What a binder needs on the strand face and basic loop of a plasmid stabilization protein

The binder covers a surface with two characters. One part is a sheet face, greasy in the middle and edged with polar groups; the other is a neighboring loop rich in lysine, with exposed backbone. The target is a plasmid stabilization system protein from Methanolacinia, possibly one domain of it, and the binder is a small protein of 65 residues. Everything here is computed, not measured: the structures are modelled, and each outcome is a model's own estimate of how well the two chains fit together.

Target sequence: MNNIFSLVYGTDFKLKLKKICRNDKRFCNQIENKIVLIQENPKSGKAMKSVLKGTRRIHAGHYAIFYGIDYETRKIILMNIGHYDRLYTKK
Starting binder sequence: EEEEPEEGETKEEARAAERFLLRSLIRLYRRALRALAGRGTMNEDKRNWIISNMRANPKLLAMAQ

Backbone model:
Amino acid sequence: MNNIFSLVYGTDFKLKLKKICRNDKRFCNQIENKIVLIQENPKSGKAMKSVLKGTRRIHAGHYAIFYGIDYETRKIILMNIGHYDRLYTKK
Amino acid sequence: EEEEPEEGETKEEARAAERFLLRSLIRLYRRALRALAGRGTMNEDKRNWIISNMRANPKLLAMAQ
Repeated sequence: MNNIFSLVYGTDFKLKLKKICRNDKRFCNQIENKIVLIQENPKSGKAMKSVLKGTRRIHAGHYAIFYGIDYETRKIILMNIGHYDRLYTKK
Repeated sequence: EEEEPEEGETKEEARAAERFLLRSLIRLYRRALRALAGRGTMNEDKRNWIISNMRANPKLLAMAQ
């Protein structure tokens, strides 16, 4: 019996992932592995609090993946991905 | 509720992730509203989830206005 949640991408997320996999190949595999982990166990990411409640984050190397879970339809809503160094240094 | 760092994450990194996600959610919500009004496109499942999540979170919804 297949318990894996389906993925929902946005165009923005797909383009970001494609750019990362082209430019930073060592993290491409780590990100893909974490996406599979999220599909198999959606609660693996850290639940966000307060105004961000309902969303989760999980890191893959120096990237953070942000997602939501639709339990009714069994879908992972991939929202955004960002490199921590760029988040931190952008002030 | 305070946001706690994830394993291998500094407090500064956790705060940066919070700000990035907050900005992302507000932008995605505005895109979802534009798509509903016929002024853009967004995957239907993503659109619906984002709108439902915003409506369930009054503080976040107020910030997006």

On the target, Phe66, Ile77 and Met79 belong to the sheet face, residues 46 to 55 form most of the loop, and Tyr84, Leu87 and Tyr88 lie at one edge. The binder's helix 1 crosses the sheet and the loop, helix 2 lies over the sheet, and the start of helix 3 touches the loop at Val51. The starting design is the first running best.

1. Glu13 and Glu18 sit on the binder's helix 1, against target residues Tyr84 and Leu52 respectively. What happens to binding with the design Glu13Val/Glu18Tyr?
Prediction: it weakens binding, so the starting design remains the running best. Both new side chains find partners: Val13 touches Tyr84 and Tyr88, and Tyr18 reaches Met48 as well as Leu52. Elsewhere, binder Lys46 loses its contacts with Ile77 and the backbone of Leu78. Those losses may outweigh the local gains, though the contacts do not settle it.

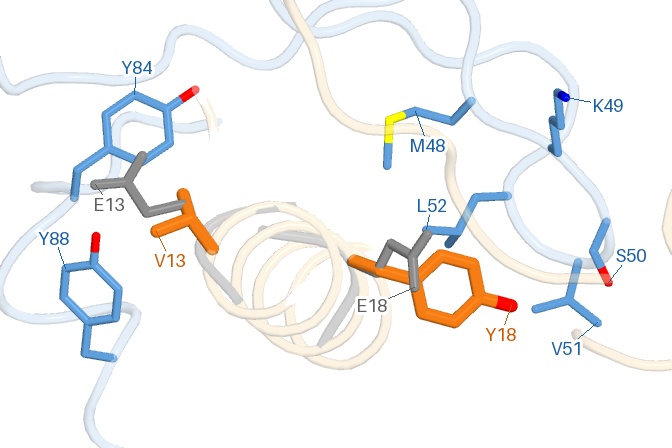
Close-up of Glu18Tyr and Glu13Val, old side chains gray, new ones orange and target residues blue, including Met48, Leu52, Tyr84 and Tyr88. These views use one predicted model apiece and draw its polar contacts as dashes; only those that persist from model to model count as bonds in the text.

2. Phe20 on helix 1 lies against target residues Phe66, Asn80, Ile81, Gly82 and Leu87, while nearby Ala14 makes almost no contact. How does the design Ala14Tyr/Phe20Leu fare?
Prediction: binding is weakened by a large margin, and the running best is unchanged. Neither new side chain settles into a reliable modelled position, so its contacts cannot be read. One inference is that leucine, smaller and not aromatic, fills the Phe20 site poorly, but Tyr14 arrives in the same design and may share the blame.

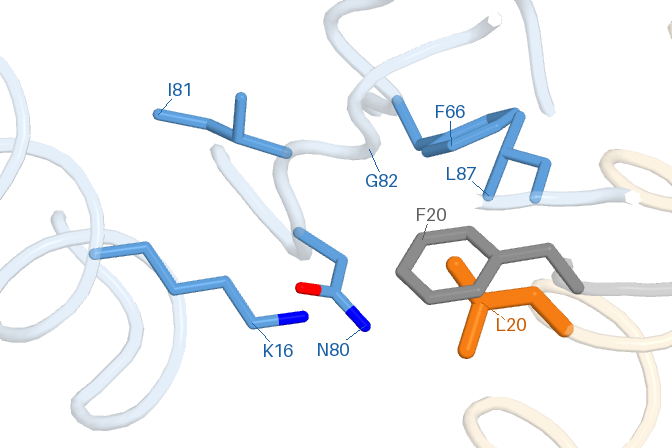
Close-up of Phe20Leu with target residues Phe66, Asn80, Ile81, Gly82 and Leu87.

3. Glu18 touches Leu52 of the target, and Lys46, on the binder's helix 2, meets Ile77 and the backbone of Leu78. What does the design Glu18Gln/Lys46Glu do?
Prediction: it strengthens binding and becomes the running best, with both swaps carried forward. Gln18 keeps the Leu52 contact without the charge. Glu46 keeps Ile77, adds Gly10, and exchanges its hydrogen bond to the backbone of Leu78 for one to the backbone of Thr11. An acidic side chain may simply suit this lysine-rich target better than a basic one, but the two swaps are not separated.

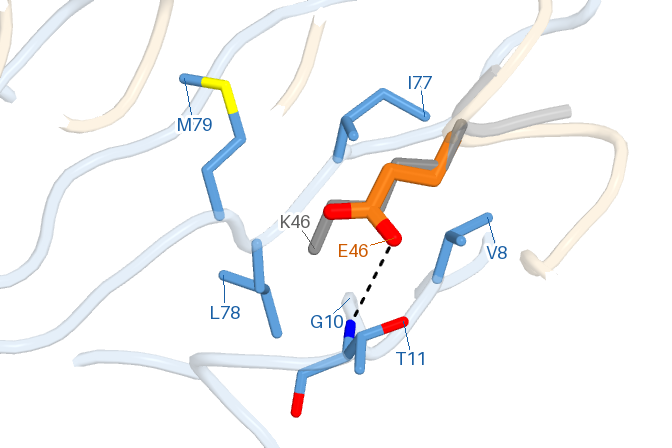
Close-up of Lys46Glu with target residues Gly10, Thr11, Ile77 and Leu78.

4. Glu4, in the binder's first loop, forms a salt bridge with target Lys49, and Asp45 on helix 2 forms one with Lys75. Does the design Glu4Gln/Asp45Glu change much?
Prediction: binding stays about level, and the running best is kept. Gln4 loses the salt bridge, while its backbone still hydrogen-bonds to Arg57. Glu45 retains both the salt bridge with Lys75 and the contact with Val8, as expected when one acid replaces another.

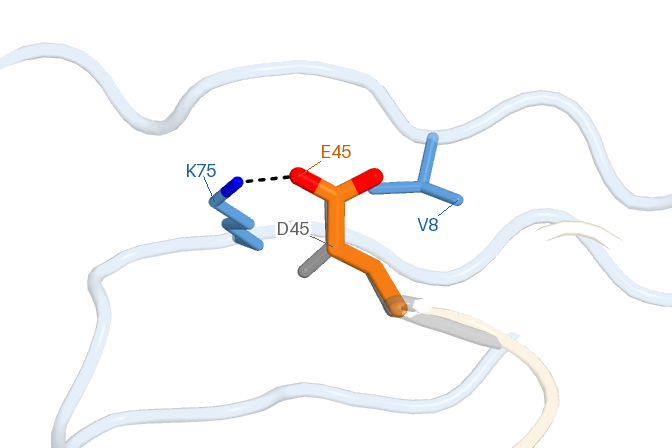
Close-up of Asp45Glu with target residues Val8 and Lys75.

5. Glu3, in the first loop, pairs with Arg57 and lies along Met48 and Lys49 of the target; Lys59, at helix 3, rests on Val51. What follows from the design Glu3Asp/Lys59His?
Prediction: essentially no change in binding, so the running best holds. Asp3 keeps the salt bridge with Arg57 and the hydrogen bond to the backbone of Lys49, and also reaches Lys46. His59 nearly loses touch with Val51. The preserved acid may explain the steady result at position 3.

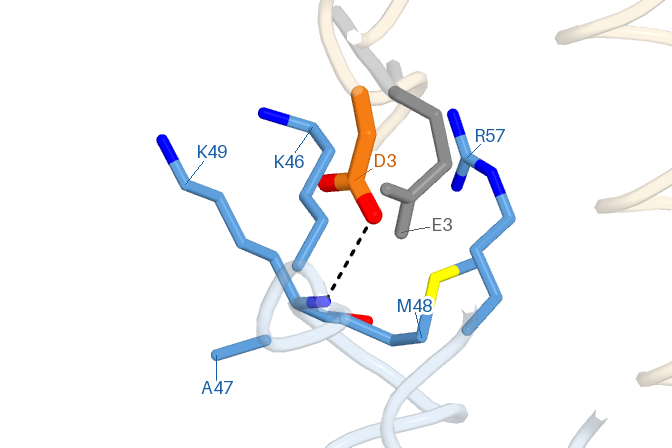
Close-up of Glu3Asp with target residues Lys46, Met48, Lys49 and Arg57.

6. Leu21 on helix 1 nestles among target residues Met48, Leu52, Thr55 and Phe66, and Glu7 in the loop lies close to His59. How is binding affected by the design Glu7Asp/Leu21Glu?
Prediction: it comes out about equal to the running best, which stays in place. Glu21 gives up Met48 but still touches Leu52 and Phe66, and it hydrogen-bonds to Thr55. That polar contact may offset some lost greasy packing. At position 7, the aspartate's backbone gains a hydrogen bond to His59.

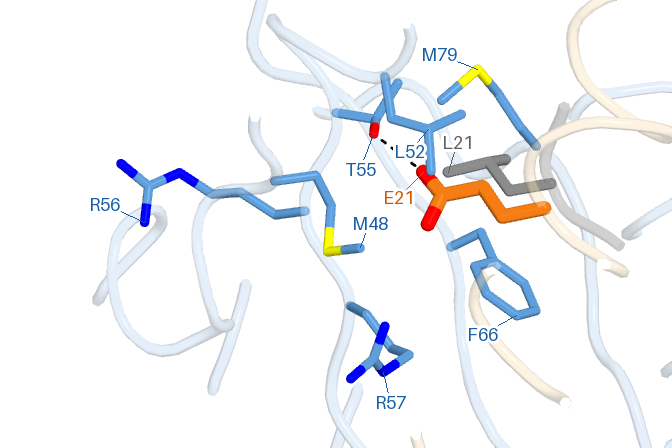
Close-up of Leu21Glu with target residues Met48, Leu52, Thr55 and Phe66.

7. The same Leu21 can also be made aromatic, and Glu12, one helix turn before Ala16, sits near target Tyr88. What does the design Glu12Lys/Leu21Phe bring?
Prediction: no clear shift in binding, and the running best does not move. Phe21 leaves Met48 and picks up Met79, keeping Leu52, Thr55 and Phe66. Lys12 now lies against Tyr88. Exchanging one greasy neighbor for another plausibly leaves the balance where it was.

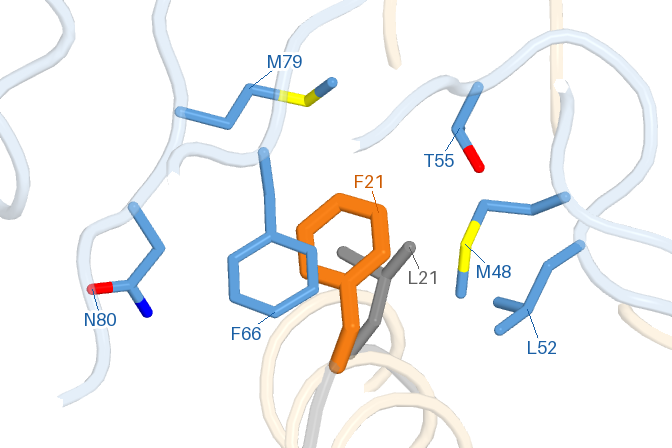
Close-up of Leu21Phe with target residues Met48, Leu52, Thr55, Phe66 and Met79.

8. Asn57, in the loop before helix 3, hydrogen-bonds to the backbone of target Val51, while Glu3 pairs with Arg57. What is the effect of the design Glu3Met/Asn57Trp?
Prediction: a large weakening of binding; the running best stands. Met3 retains only Met48, losing the salt bridge and the contacts with Lys49. Trp57 loses Val51 altogether and rests on Lys53 instead. A bulky, mostly greasy side chain probably cannot replace asparagine's compact polar contact, though the loss at position 3 comes with it.

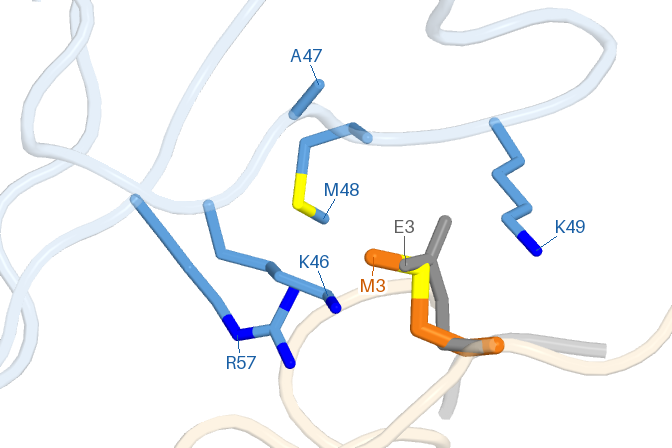
Close-up of Glu3Met with target residues Met48, Lys49 and Arg57.

9. Phe20 comes up again, this time as proline, together with a polar residue at position 14, near target Arg57. Where does the design Ala14Asn/Phe20Pro land?
Prediction: it weakens binding, and the running best carries on. Asn14 gains a hydrogen bond to Arg57, yet Pro20 keeps only Leu87 of the five residues that Phe20 touched. The likely cost is the lost aromatic packing, although position 14 changes too.

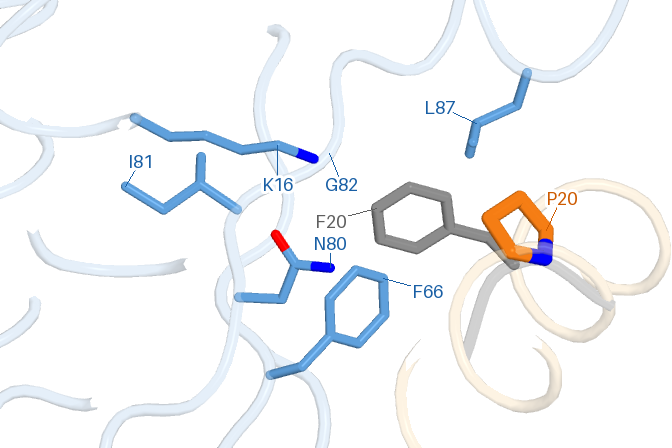
Close-up of Phe20Pro with target residues Phe66, Asn80, Ile81, Gly82 and Leu87.

10. Glu9, just before helix 1, forms a salt bridge with Arg57 and hydrogen bonds to His59 and Tyr84 of the target; Glu1 lies loosely near Ser50. What does the design Glu1His/Glu9His do?
Prediction: binding is roughly unchanged, leaving the running best as it was. This is surprising, because neither histidine holds a steady contact and Glu3 also loses its contacts with Met48 and Lys49. The contacts do not explain why so much can go at so little predicted cost.

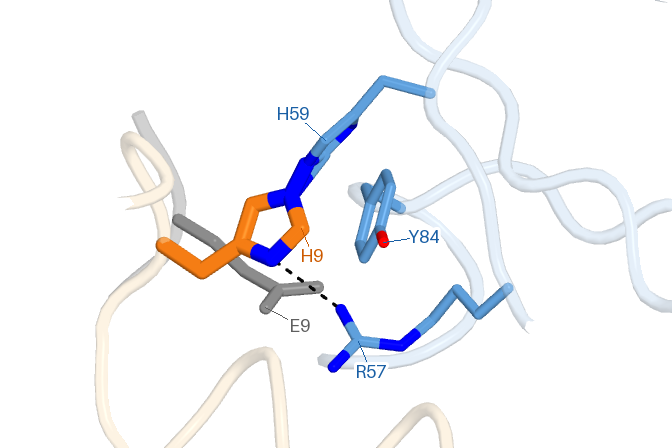
Close-up of Glu9His with target residues Arg57, His59 and Tyr84.

11. Trp49 on helix 2 spans target residues Gly54, Thr55, Gly68, Asp70, Ile77 and Met79, and Gln18 touches Leu52. How does the design Gln18Arg/Trp49Phe compare?
Prediction: about the same as the running best, which is retained. Phe49 is smaller and gives up Gly54, Thr55, Asp70 and a hydrogen bond to the backbone of Ile69, but it still covers Gly68, Ile77 and Met79. Arg18 keeps Leu52. The remaining aromatic packing may be enough here.

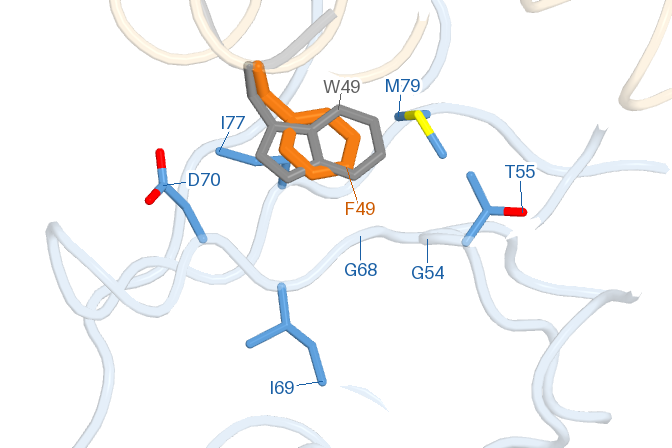
Close-up of Trp49Phe with target residues Thr55, Gly68, Asp70, Ile77 and Met79.

12. Ala17, on helix 1, fits against target Phe66, and Glu9 holds Arg57. What comes of the design Glu9Asn/Ala17Tyr?
Prediction: weaker binding, with the running best unaltered. Asn9 makes no steady contact. Tyr17 leaves Phe66 and spreads over Arg57, Ala64 and Leu87. The space beside Phe66 may be too tight for a large ring, but the loss of the acid at position 9 cannot be excluded.

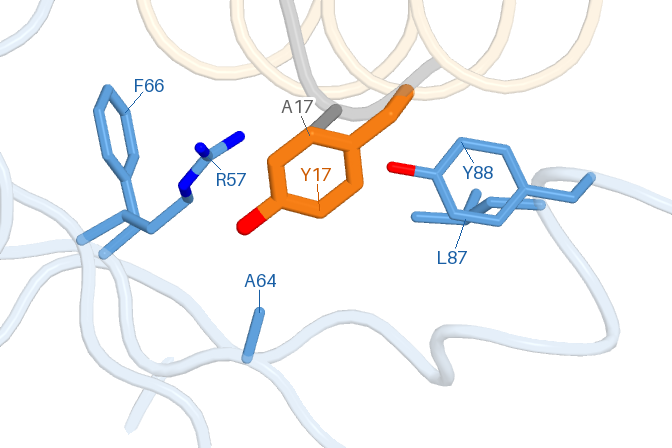
Close-up of Ala17Tyr with target residues Arg57, Ala64, Phe66 and Leu87.

13. Trp49 is made phenylalanine once more, now beside a change at Glu13, which touches target Tyr84 and Tyr88. Does the design Glu13Gln/Trp49Phe alter binding?
Prediction: hardly at all, so the running best persists. Phe49 again lies on Gly68, Ile77 and Met79, this time touching Ile69 as well. Gln13 keeps Tyr84 and lets go of Tyr88. As before, the retained aromatic contacts probably cover for the smaller ring.

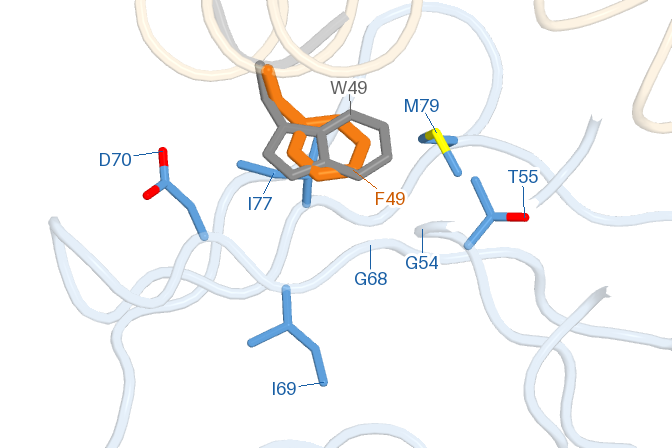
Close-up of Trp49Phe with target residues Gly68, Ile69, Ile77 and Met79.

14. Asn53, at the end of helix 2, sits near target Lys53 and Gly54 with little contact, while Glu3 still pairs with Arg57. What does the design Glu3Arg/Asn53Tyr do?
Prediction: binding is strengthened, and this becomes the running best, carrying Arg3 and Tyr53 along with Gln18 and Glu46. Arg3 has no steady contact. Tyr53 hydrogen-bonds to the backbone of Val51, Leu52 and Lys53 and rests on Gly54 and Thr55. A side chain both aromatic and polar seems suited to this exposed loop, so Tyr53 is the likelier source of the gain, though it is not tested alone.

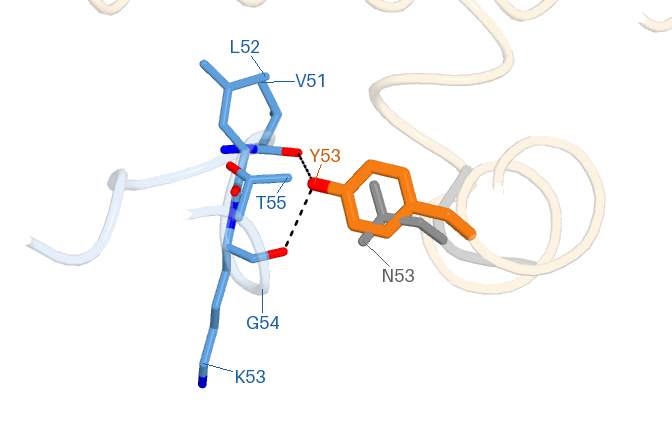
Close-up of Asn53Tyr with target residues Val51, Leu52, Lys53, Gly54 and Thr55.

15. In the new running best, Gln18 touches Met48 and Leu52 and hydrogen-bonds to the backbone of target Lys49, while Glu12 lies near Tyr88. What does the design Glu12Asp/Gln18Phe change?
Prediction: very little in binding, and the running best remains. Phe18 loses the hydrogen bond but keeps Met48 and Leu52 and adds Ser50. Greasy contact may make up for the polar one. Asp12 has no steady partner.

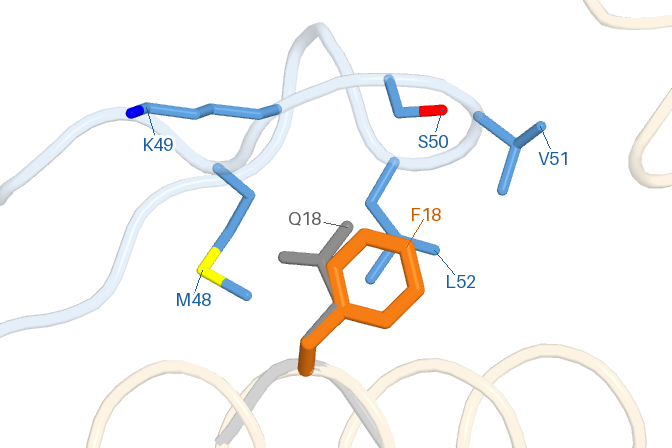
Close-up of Gln18Phe with target residues Met48, Lys49, Ser50 and Leu52.

16. Leu28, on helix 1, touches Met79 of the target, next to the area covered by Trp49. How does the design Leu28Trp/Trp49Tyr turn out?
Prediction: it weakens binding, and the running best is not replaced. Trp28 adds Ile77 to Met79. Tyr49 keeps those same two residues but loses Thr55, Gly68 and Asp70. The reduced coverage at position 49 is a possible cause, with the larger Trp28 as another.

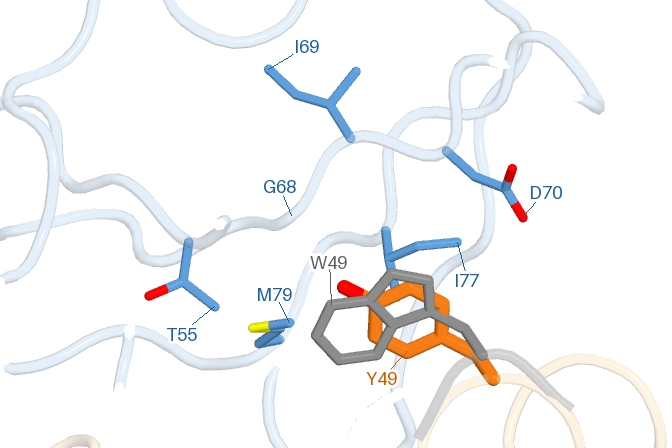
Close-up of Trp49Tyr with target residues Thr55, Gly68, Asp70, Ile77 and Met79.

17. Ser24, on helix 1, hydrogen-bonds to target Asn80, beside the site of Phe20. What is the result of the design Phe20Leu/Ser24Asp?
Prediction: binding is weakened, and the running best stays. Asp24 keeps the hydrogen bond to Asn80, whereas Leu20 has no steady contact. Losing the aromatic ring again looks like the probable cost, though the added charge at position 24 could contribute.

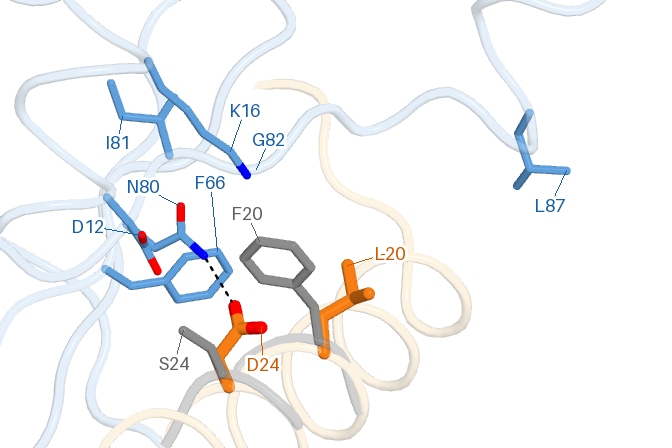
Close-up of Phe20Leu and Ser24Asp with target residues Phe66, Asn80, Ile81, Gly82 and Leu87.

The overall best is therefore the design with Glu3Arg, Glu18Gln, Lys46Glu and Asn53Tyr, predicted to bind far more strongly than the starting design.

Final binder sequence: EEREPEEGETKEEARAAQRFLLRSLIRLYRRALRALAGRGTMNEDERNWIISYMRANPKLLAMAQ

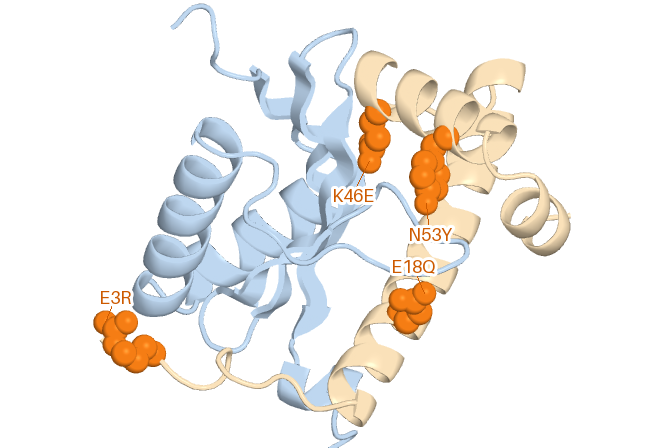
The whole final complex, with the target pale blue, the binder pale orange and the side chains that differ from the start shown as orange spheres.

What does this target want from a binder? Over the sheet, the predictions favor phenylalanine at position 20: every design that replaces it is weakened, although each carries a second swap. Position 49 favors a broad aromatic; phenylalanine holds level with tryptophan twice, while tyrosine appears only in a weakened design that also alters Leu28. Alanine at 17 looks best left small, with the doubt that Glu9 changed too.

Along the loop, the predictions favor side chains that can hydrogen-bond to exposed backbone: tyrosine at 53 and asparagine at 57. Position 46 favors an acid near Thr11, and position 45 accepts either acid opposite Lys75. Positions 18 and 21 are more forgiving, since polar and aromatic residues both hold level there, though Tyr18 sits in a weakened design alongside Val13.

Acids facing Arg57 look helpful but not essential: His9 costs little, and Arg3 is part of the best design. The main things to avoid are losing the aromatic at 20, placing a bulky residue at 57, and assuming that a new contact will pay for an old one.